A phenylalanine sits in a loop just past the end of a helix in Toxin, from Pseudidiomarina, offering a binder an aromatic ring to settle against. That ring and the neighbouring helix formed most of the site for a 121-residue nanobody.

Target sequence, possibly one domain of the protein: MLSYKFTSQALADLIEIREYSQSHWGSKQSDTYSQQIETALHLLSEFPDLGRVYSELDNSFRGYSVSSQIIFYRVNKNILVVHGILHQRMLPHRILTDSKENK

Starting nanobody: EVQLVESGGGLVKPGGSLRLSCAASGFTISGYLMAWFRQAPGKEREFVSAISDGGYPLYVDSVKGRFTISRDNAKNSLYLQMNSLRAEDTAVYYCAAIHIDPLSGSHPTYWGQGTLVTVSS

Computed backbone of the complex, before any changes:
């Protein structure tokens, strides 16, 4: 089983999802989403190949769907690194800092 | 001595239902992420569903609304209620216990030997 960690952007994504869910559907739904994301991360830490490859980002990136969200991650030196958590309708290249840096 | 034993598989017609059980022995399932995987002939093993120790389920999209995962820690057991079965659900179904360790460890994932589900006319 791999360890997992969040980039600063991925942690910000998680906080935003929690705040949005809490303000629109209340604390129980927000906690349910948080628990589902944590459950998915535990699953991916054991089976990192469950997410599909997102070659449009980079062949090292994978995405795993949880409800309406996609967890974007890759494995570095036996650590599962979460790079972003985006709504499934968002274009995945926007979670990377490349579009902001290439402005 | 650690064992996961699946049961409840069989032959069922499309639209039918089956309930799979997985009994754990040699350890307690408390503190484990419990999961069902399946493997159709000639295909790679695929994730079906998981349930956290706190009871929060995950499902692959193809089974949402048809399958319900549950666990009973007091009976040391995991269940999968499978409704509206389709031919593509035909597979060997495997129970897995995934140790939740915040420091990551060499704790192995335990696997059952599987139970066959055949959905056919």
């Amino acid at each position: 089983m791999l360890s997992y960690k969040f980039t600063s952007q991925a942690l910000a994504d998680l906080i935003e999802i929690r705040e949005y869910s809490q303000s629109h559907w209340g604390s129980k739904q927000s906690d349910t989403y948080s628990q589902q994301i944590e459950t998915a991360l535990h699953l991916l830490s054991e089976f990192p190949d469950l997410g599909r490859v997102y070659s449009e980002l980079d062949n090292s990136f994978r995405g795993y769907s949880v409800s309406s969200q996609i967890i974007f991650y890759r494995v570095n030196k036996n650590i599962l690194v979460v790079h972003g958590i985006l709504h499934q309708r968002m274009l995945p290249h926007r979670i990377l800092t490349d579009s902001k840096e290439n402005k | 001595e650690v064992q996961l034993v699946e049961s409840g598989g069989g032959l069922v017609k499309p639209g039918g239902s089956l309930r799979l059980s997985c009994a754990a022995s040699g350890f307690t399932i408390s503190g484990y992420l419990m999961a069902w995987f399946r493997q159709a002939p000639g295909k790679e093993r695929e994730f079906v569903s998981a349930i956290s120790d706190g009871g929060y389920p995950l499902y692959v999209d193809s089974v949402k609304g048809r399958f319900t995962i549950s666990r009973d820690n007091a009976k040391n057991s995991l269940y999968l209620q499978m409704n509206s079965l389709r031919a593509e659900d035909t597979a060997v179904y495997y129970c897995a216990a995934i140790h939740i360790d915040p420091l990551s460890g060499s704790h192995p994932t335990y696997w059952g030997q599987g139970t066959l589900v055949t959905v056919s006319s």

Residues are numbered sequentially along each chain, without an antibody scheme. Every structure and every shift in binding was computed, and none was measured.

At the start, binder F37, I98 and W111 gathered around that ring, target F47. The binder's own F47 rested on target L43 and L50, while its three binding loops, CDR1 to CDR3, lined the target from T32 to E46. This design was the first running best.

## Mutant 1: L33I, H99P, H107K

In the binder, L33 of CDR1 lay against target H42 and L43. In CDR3, H99 grazed target M1 and H107 had no steady partner. The takeaway for these swaps: predicted binding deteriorated sharply.

No reliable placement on the target emerged. Isoleucine branches nearer the backbone than leucine and may have fitted the helix poorly, but any of the swaps could have contributed.

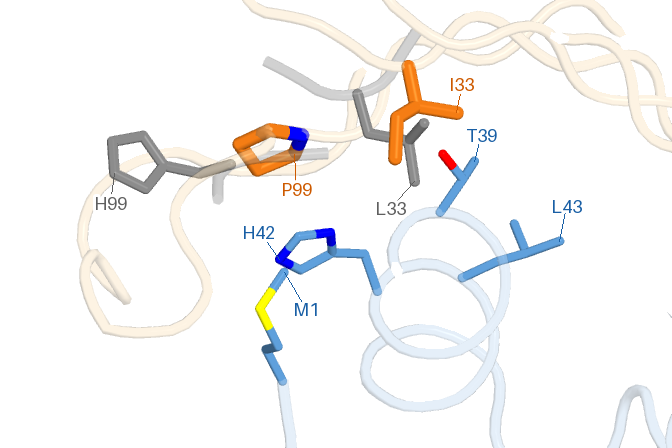
Binder swaps L33I and H99P near target M1, H42 and L43, with old side chains gray, new ones orange and target residues blue. Each close-up shows one of several predicted models, with close polar atoms joined by dashes; a bond that most other predictions lack is treated as absent in the text.

## Mutant 2: L33Q, I100L, S104T

Binder L33 shared target H42 with I100 of CDR3, whereas S104 made no lasting contact. These swaps were expected to lower affinity greatly.

The modelled complex was uncertain. Putting a polar amide beside target L43 plausibly spoiled a hydrophobic contact, although L33Q was not tested alone.

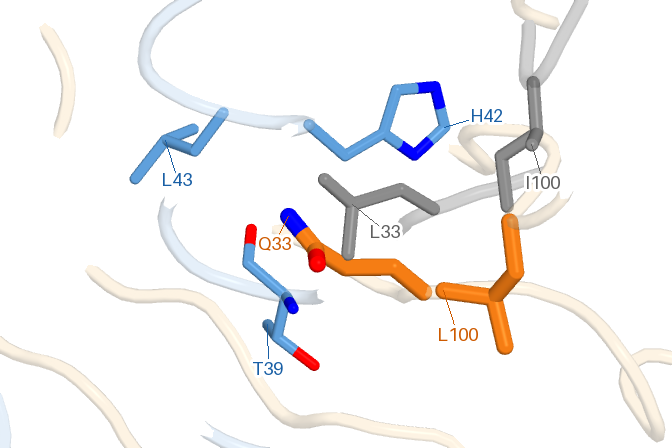
Binder swaps L33Q and I100L with target T39, H42 and L43.

## Mutant 3: S52Q

Binder S52, a small CDR2 residue, sat against target T39. Predicted binding after S52Q: much reduced.

The glutamine's contacts could not be assigned with confidence. A longer side chain may simply have lacked room so near the helix.

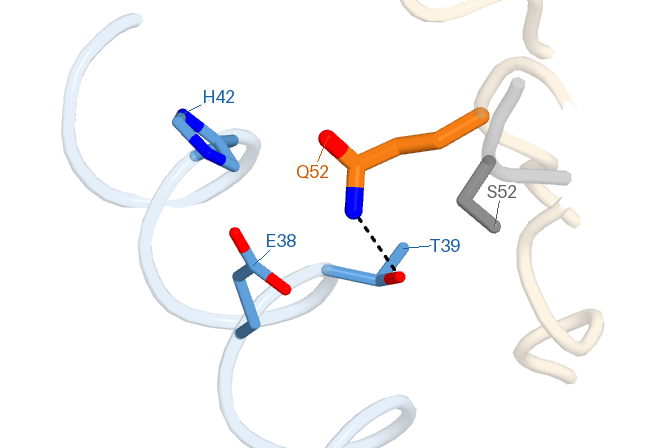
Binder swap S52Q beside target E38, T39 and H42.

## Mutant 4: L33I, P57T, H99P

Binder L33 leaned on target H42 and L43, while P57 in CDR2 brushed target Q36 and H99 brushed target M1. The complex bearing these swaps was likely far looser than with the running best.

It had no dependable arrangement. L33I and H99P had now appeared together in two poor mutants, which cast suspicion on the pair without separating them.

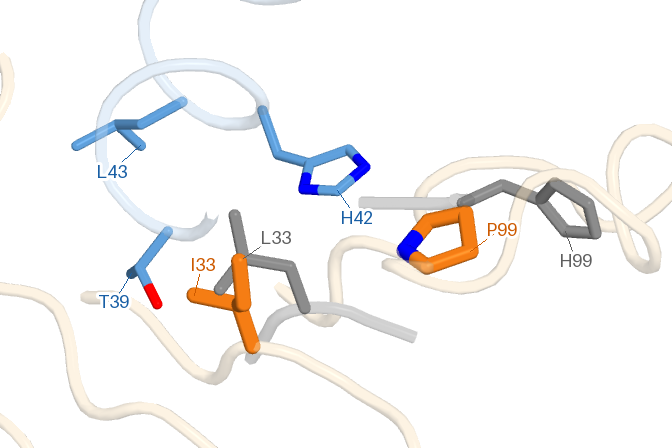
Binder swaps L33I and H99P with target T39, H42 and L43.

## Mutant 5: S104R

Binder S104 in CDR3 had no consistent contact with the target. Status of S104R: predicted affinity greatly diminished versus the running best.

The binder could not be placed confidently, and the contacts did not explain why. A long, charged arginine might have disturbed the loop or crowded the target's N-terminus.

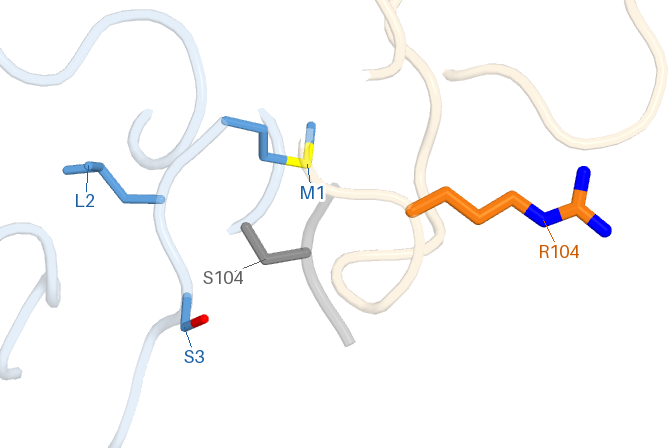
Binder swap S104R, overlaid on the earlier design's pose, near target M1, L2 and S3.

## Mutant 6: I100L, L103Y, S104M

These swaps all fell in the binder's CDR3, where I100 touched target H42 and neither L103 nor S104 had a regular partner. The takeaway: modelled binding deteriorated badly.

No trustworthy contacts were available. Extra bulk at 103 or 104 was a possible cause, in keeping with S104R.

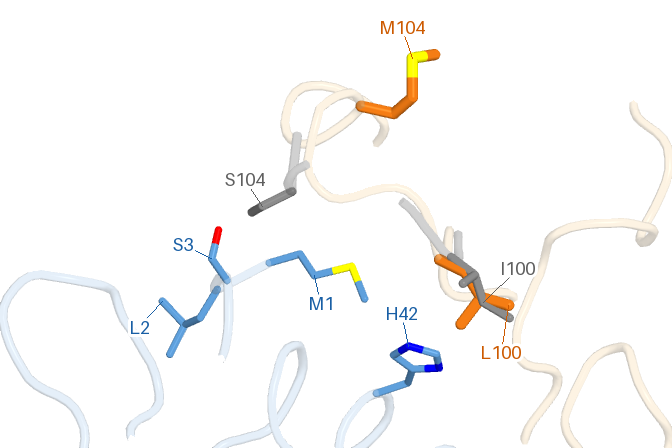
Binder swaps I100L and S104M with target M1, L2, S3 and H42.

## Mutant 7: L33V, S52Y, I100T

Binder L33 met target H42 and L43, S52 met target T39, and I100 also met H42. Together, the swaps were expected to lower affinity.

The drop was milder than the earlier ones, though the geometry was again unresolved. Valine may have reached too little and tyrosine too far, but their effects could not be separated. The starting design remained the running best.

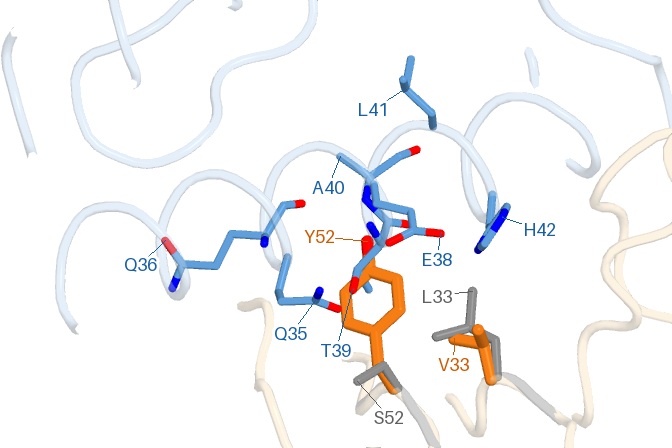
Binder swaps L33V and S52Y, overlaid on the earlier design's pose, near target Q35, T39 and H42.

## Mutant 8: G54K, H99P, I100L

Binder G54 in CDR2 had no steady contact, H99 skimmed target M1, and I100 rested on target H42. Predicted binding after these swaps: improved, making this the running best.

Binder K54 just reached target Q35, P99 and L100 kept their predecessors' contacts, and the P57 backbone gained a hydrogen bond to target Q36. Replacing glycine or adding proline can restrict a loop, which may have helped, though no single swap could be credited. H99P and I100L were evidently tolerable here, shifting suspicion toward their earlier companions, including L33I.

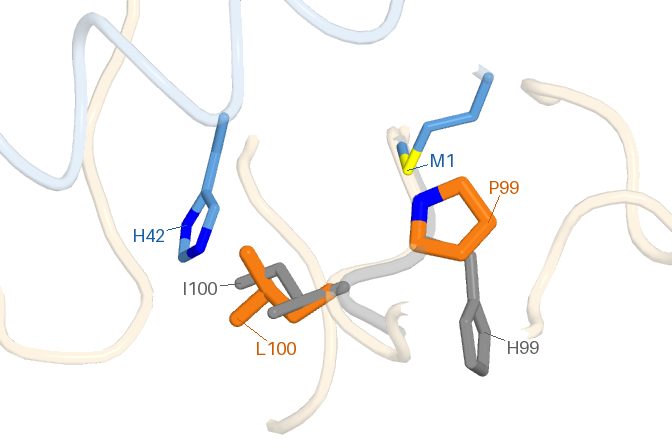
Binder swaps I100L and H99P with target M1 and H42.

## Mutant 9: L58Q, I98V

Binder L58 in CDR2 covered target T39 and A40, and I98 in CDR3 lay against target E46 and F47. The mutant complex was likely much looser than with the running best.

No convincing binding mode appeared. Either swap could have weakened hydrophobic packing, one by adding polarity and the other by trimming a carbon beside the target's ring.

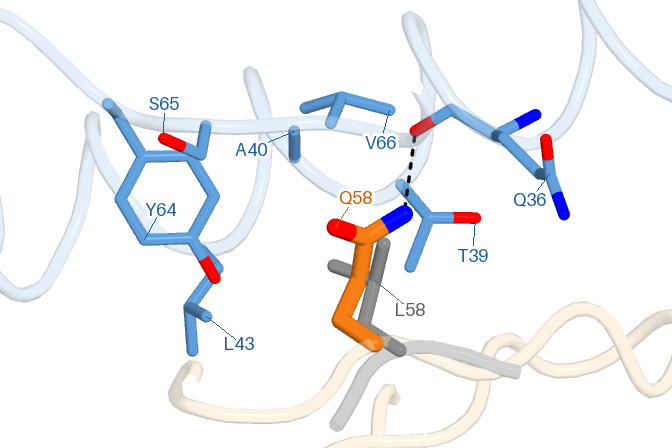
Binder swap L58Q among target T39, A40, L43, Y64 and V66.

## Mutant 10: K54L

Binder K54 made only glancing contact with target Q35. Status of K54L: computed affinity diminished versus the running best.

Leucine still grazed Q35, but the hydrogen bond from binder P57 to target Q36 disappeared. Lysine may have suited this polar edge better and helped position the nearby backbone, and it was retained.

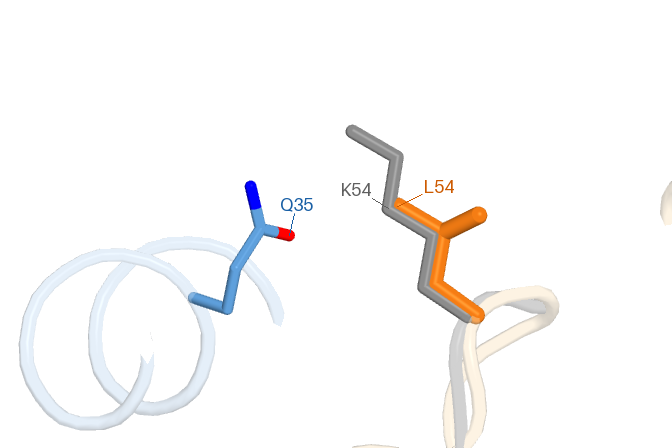
Binder swap K54L beside target Q35.

## Mutant 11: P57A

Binder P57 was hydrogen-bonded through its backbone to target Q36. The takeaway for P57A: predicted binding deteriorated.

Alanine merely brushed Q36. It has the same backbone carbonyl as proline, so the likely difference was that proline's ring had held that group in a useful orientation.

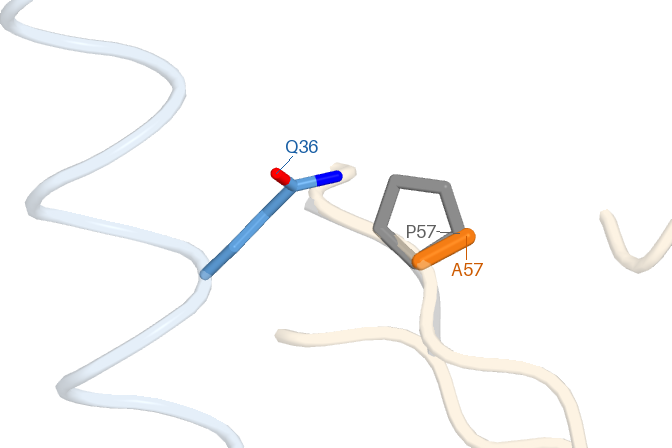
Binder swap P57A beside target Q36.

## Mutant 12: L33Y, L58I, P99L

Binder L33 contacted target H42 and L43, L58 contacted target T39 and A40, and P99 lightly touched target M1. These swaps were expected to lower affinity steeply.

The new contacts were indeterminate. A bulky tyrosine at 33 or the loss of proline's restraint at 99 could have been responsible, and the part played by L58I could not be read from this mutant.

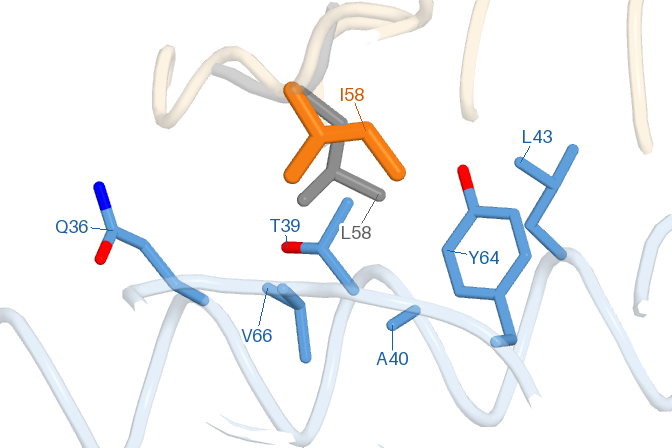
Binder swap L58I among target Q36, T39, A40 and L43.

## Mutant 13: S52N, P99E

Binder S52 was tucked against target T39, with P99 only just reaching target M1. Modelled binding after these swaps: strongly reduced, leaving mutant 8 as the running best.

The complex had no well-defined arrangement. Every enlargement of S52 had accompanied a loss, suggesting limited space, although the new charge and flexibility at 99 may also have mattered.

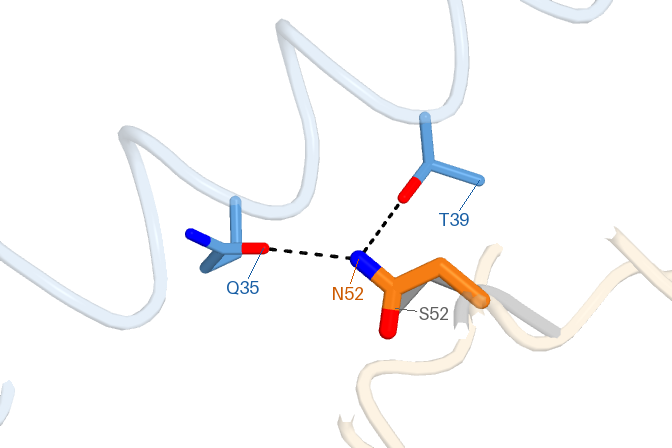
Binder swap S52N near target Q35 and T39.

## Mutant 14: L58I

Binder L58, which lay on target T39 and A40, was here swapped alone. The complex bearing L58I was likely tighter than with the running best, and the swap was carried forward.

Isoleucine kept those contacts and also pressed against target Q36. Its branch near the backbone probably fitted this stretch of helix better. The loss in mutant 12 therefore seemed to stem from the accompanying swaps.

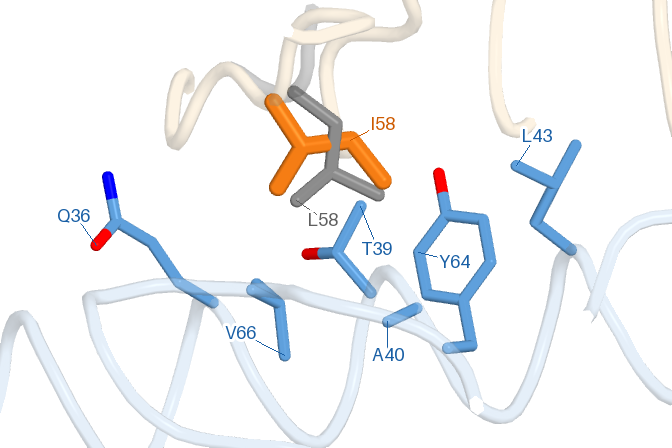
Binder swap L58I with target Q36, T39, A40, Y64 and V66.

## Mutant 15: P99Y, T109Y

In the binder's CDR3, P99 grazed target M1 and T109 formed a hydrogen bond with target E46. Status of the pair: predicted affinity fell far below the running best.

Binder Y99 still only grazed M1, and Y109 lay against E46 without the hydrogen bond. New packing between binder H107 and target M1 did not compensate. Tyrosine may have carried its hydroxyl too far out for the glutamate, though removing the proline could also have hurt.

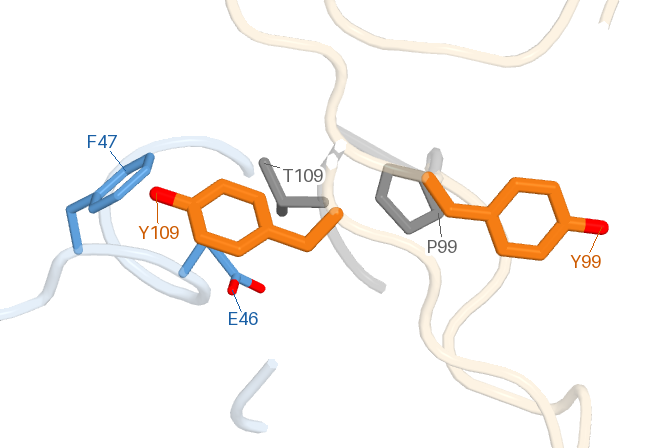
Binder swaps T109Y and P99Y with target E46 and F47.

## Mutant 16: L33E

Binder L33, seated on target H42 and L43, was swapped by itself. The takeaway for L33E: computed binding deteriorated severely.

No credible placement was found. Burying a carboxylate against target L43 would probably be costly. Since nonpolar replacements had also appeared only in losing mutants, leucine's shape may have mattered alongside its hydrophobicity.

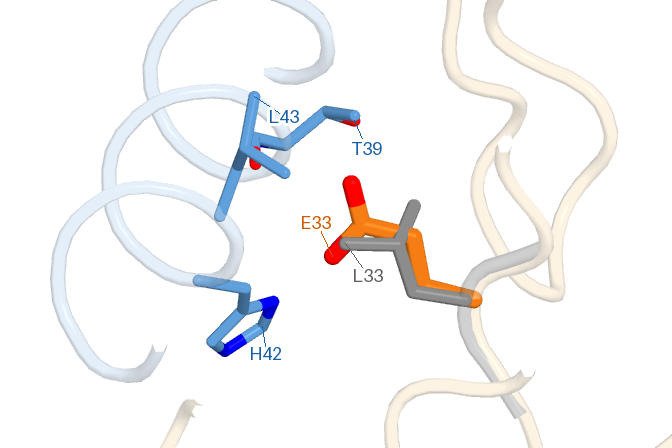
Binder swap L33E, overlaid on the earlier design's pose, near target T39, H42 and L43.

## Mutant 17: L100S, L103S

Binder L100 rested on target H42, while L103 had no stable target contact. These swaps were expected to raise affinity, and the mutant became the running best.

Binder S100 scarcely touched H42 and S103 remained unengaged, but the P99 backbone gained a hydrogen bond to that histidine. A smaller residue at 100 may have let the backbone approach, and serine at 103 may have suited the solvent better. Neither swap was tested alone.

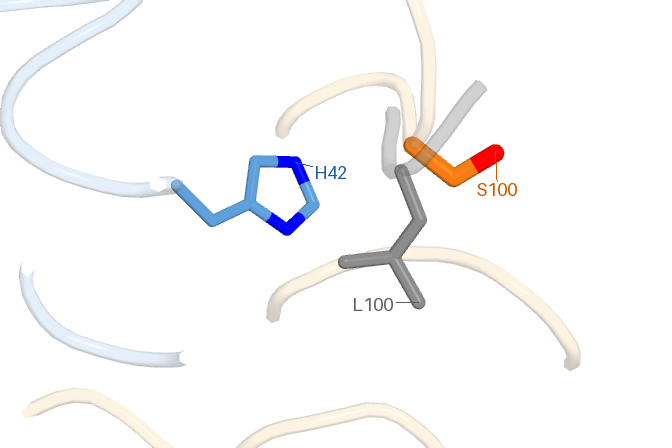
Binder swap L100S beside target H42.

## Mutant 18: I58V

Binder I58 spanned target Q36, T39 and A40. Predicted binding after I58V: reduced, so isoleucine stayed.

Valine kept only the contact with T39. The backbone of binder Y56 gained a hydrogen bond to that same threonine, but this apparently did not repay the packing lost with one carbon.

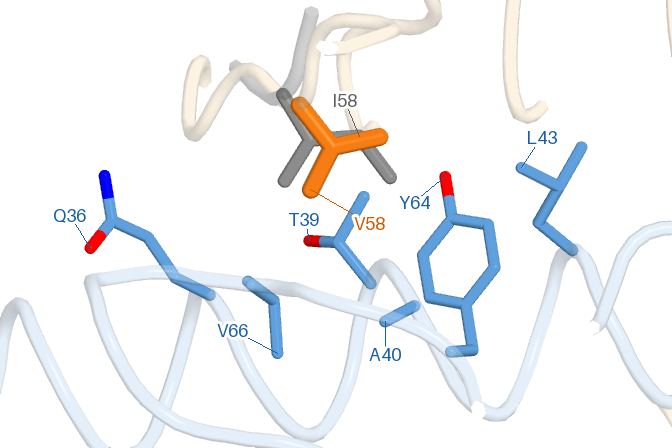
Binder swap I58V among target Q36, T39, A40 and L43.

## What the target wanted

Mutant 17 was the best design overall, with predicted binding far better than at the start. It differed from the starting nanobody by G54K, L58I, H99P, I100S and L103S, and its interface was modelled with confidence.

Final nanobody: EVQLVESGGGLVKPGGSLRLSCAASGFTISGYLMAWFRQAPGKEREFVSAISDKGYPIYVDSVKGRFTISRDNAKNSLYLQMNSLRAEDTAVYYCAAIPSDPSSGSHPTYWGQGTLVTVSS

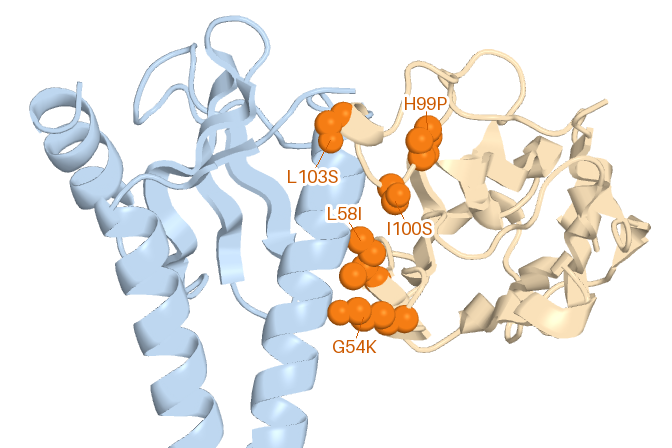
The whole final complex, with the target pale blue, the binder pale orange and side chains that differ from the start as orange spheres.

The predictions favored closely fitted hydrophobic side chains along the target helix: leucine at binder 33 against target H42 and L43, and isoleucine at binder 58 across target Q36, T39 and A40. Binder F37, I98 and W111 surrounded target F47. Binder F47 lay on target L43 and L50, binder Y56 on target T32 and Q35, and binder P102 on target M1. Those aromatic residues and P102 were never swapped, so their alternatives remained untested.

Around this packing, the predictions favored hydrogen bonds from binder T109 to target E46, and from the backbones of binder P57 and P99 to target Q36 and H42, respectively. Elsewhere in the binder they preferred a small serine at 52, lysine over leucine at 54, and serines at 100 and 103 taken together.

On the evidence of single swaps, the binder changes to avoid were glutamate at 33, glutamine at 52, leucine at 54, alanine at 57, the shorter valine at 58 and arginine at 104. Less directly, the predictions for combined swaps argued against other replacements of L33 or S52, trimming I98, giving up P99, or trading the hydrogen bond of T109 for aromatic bulk.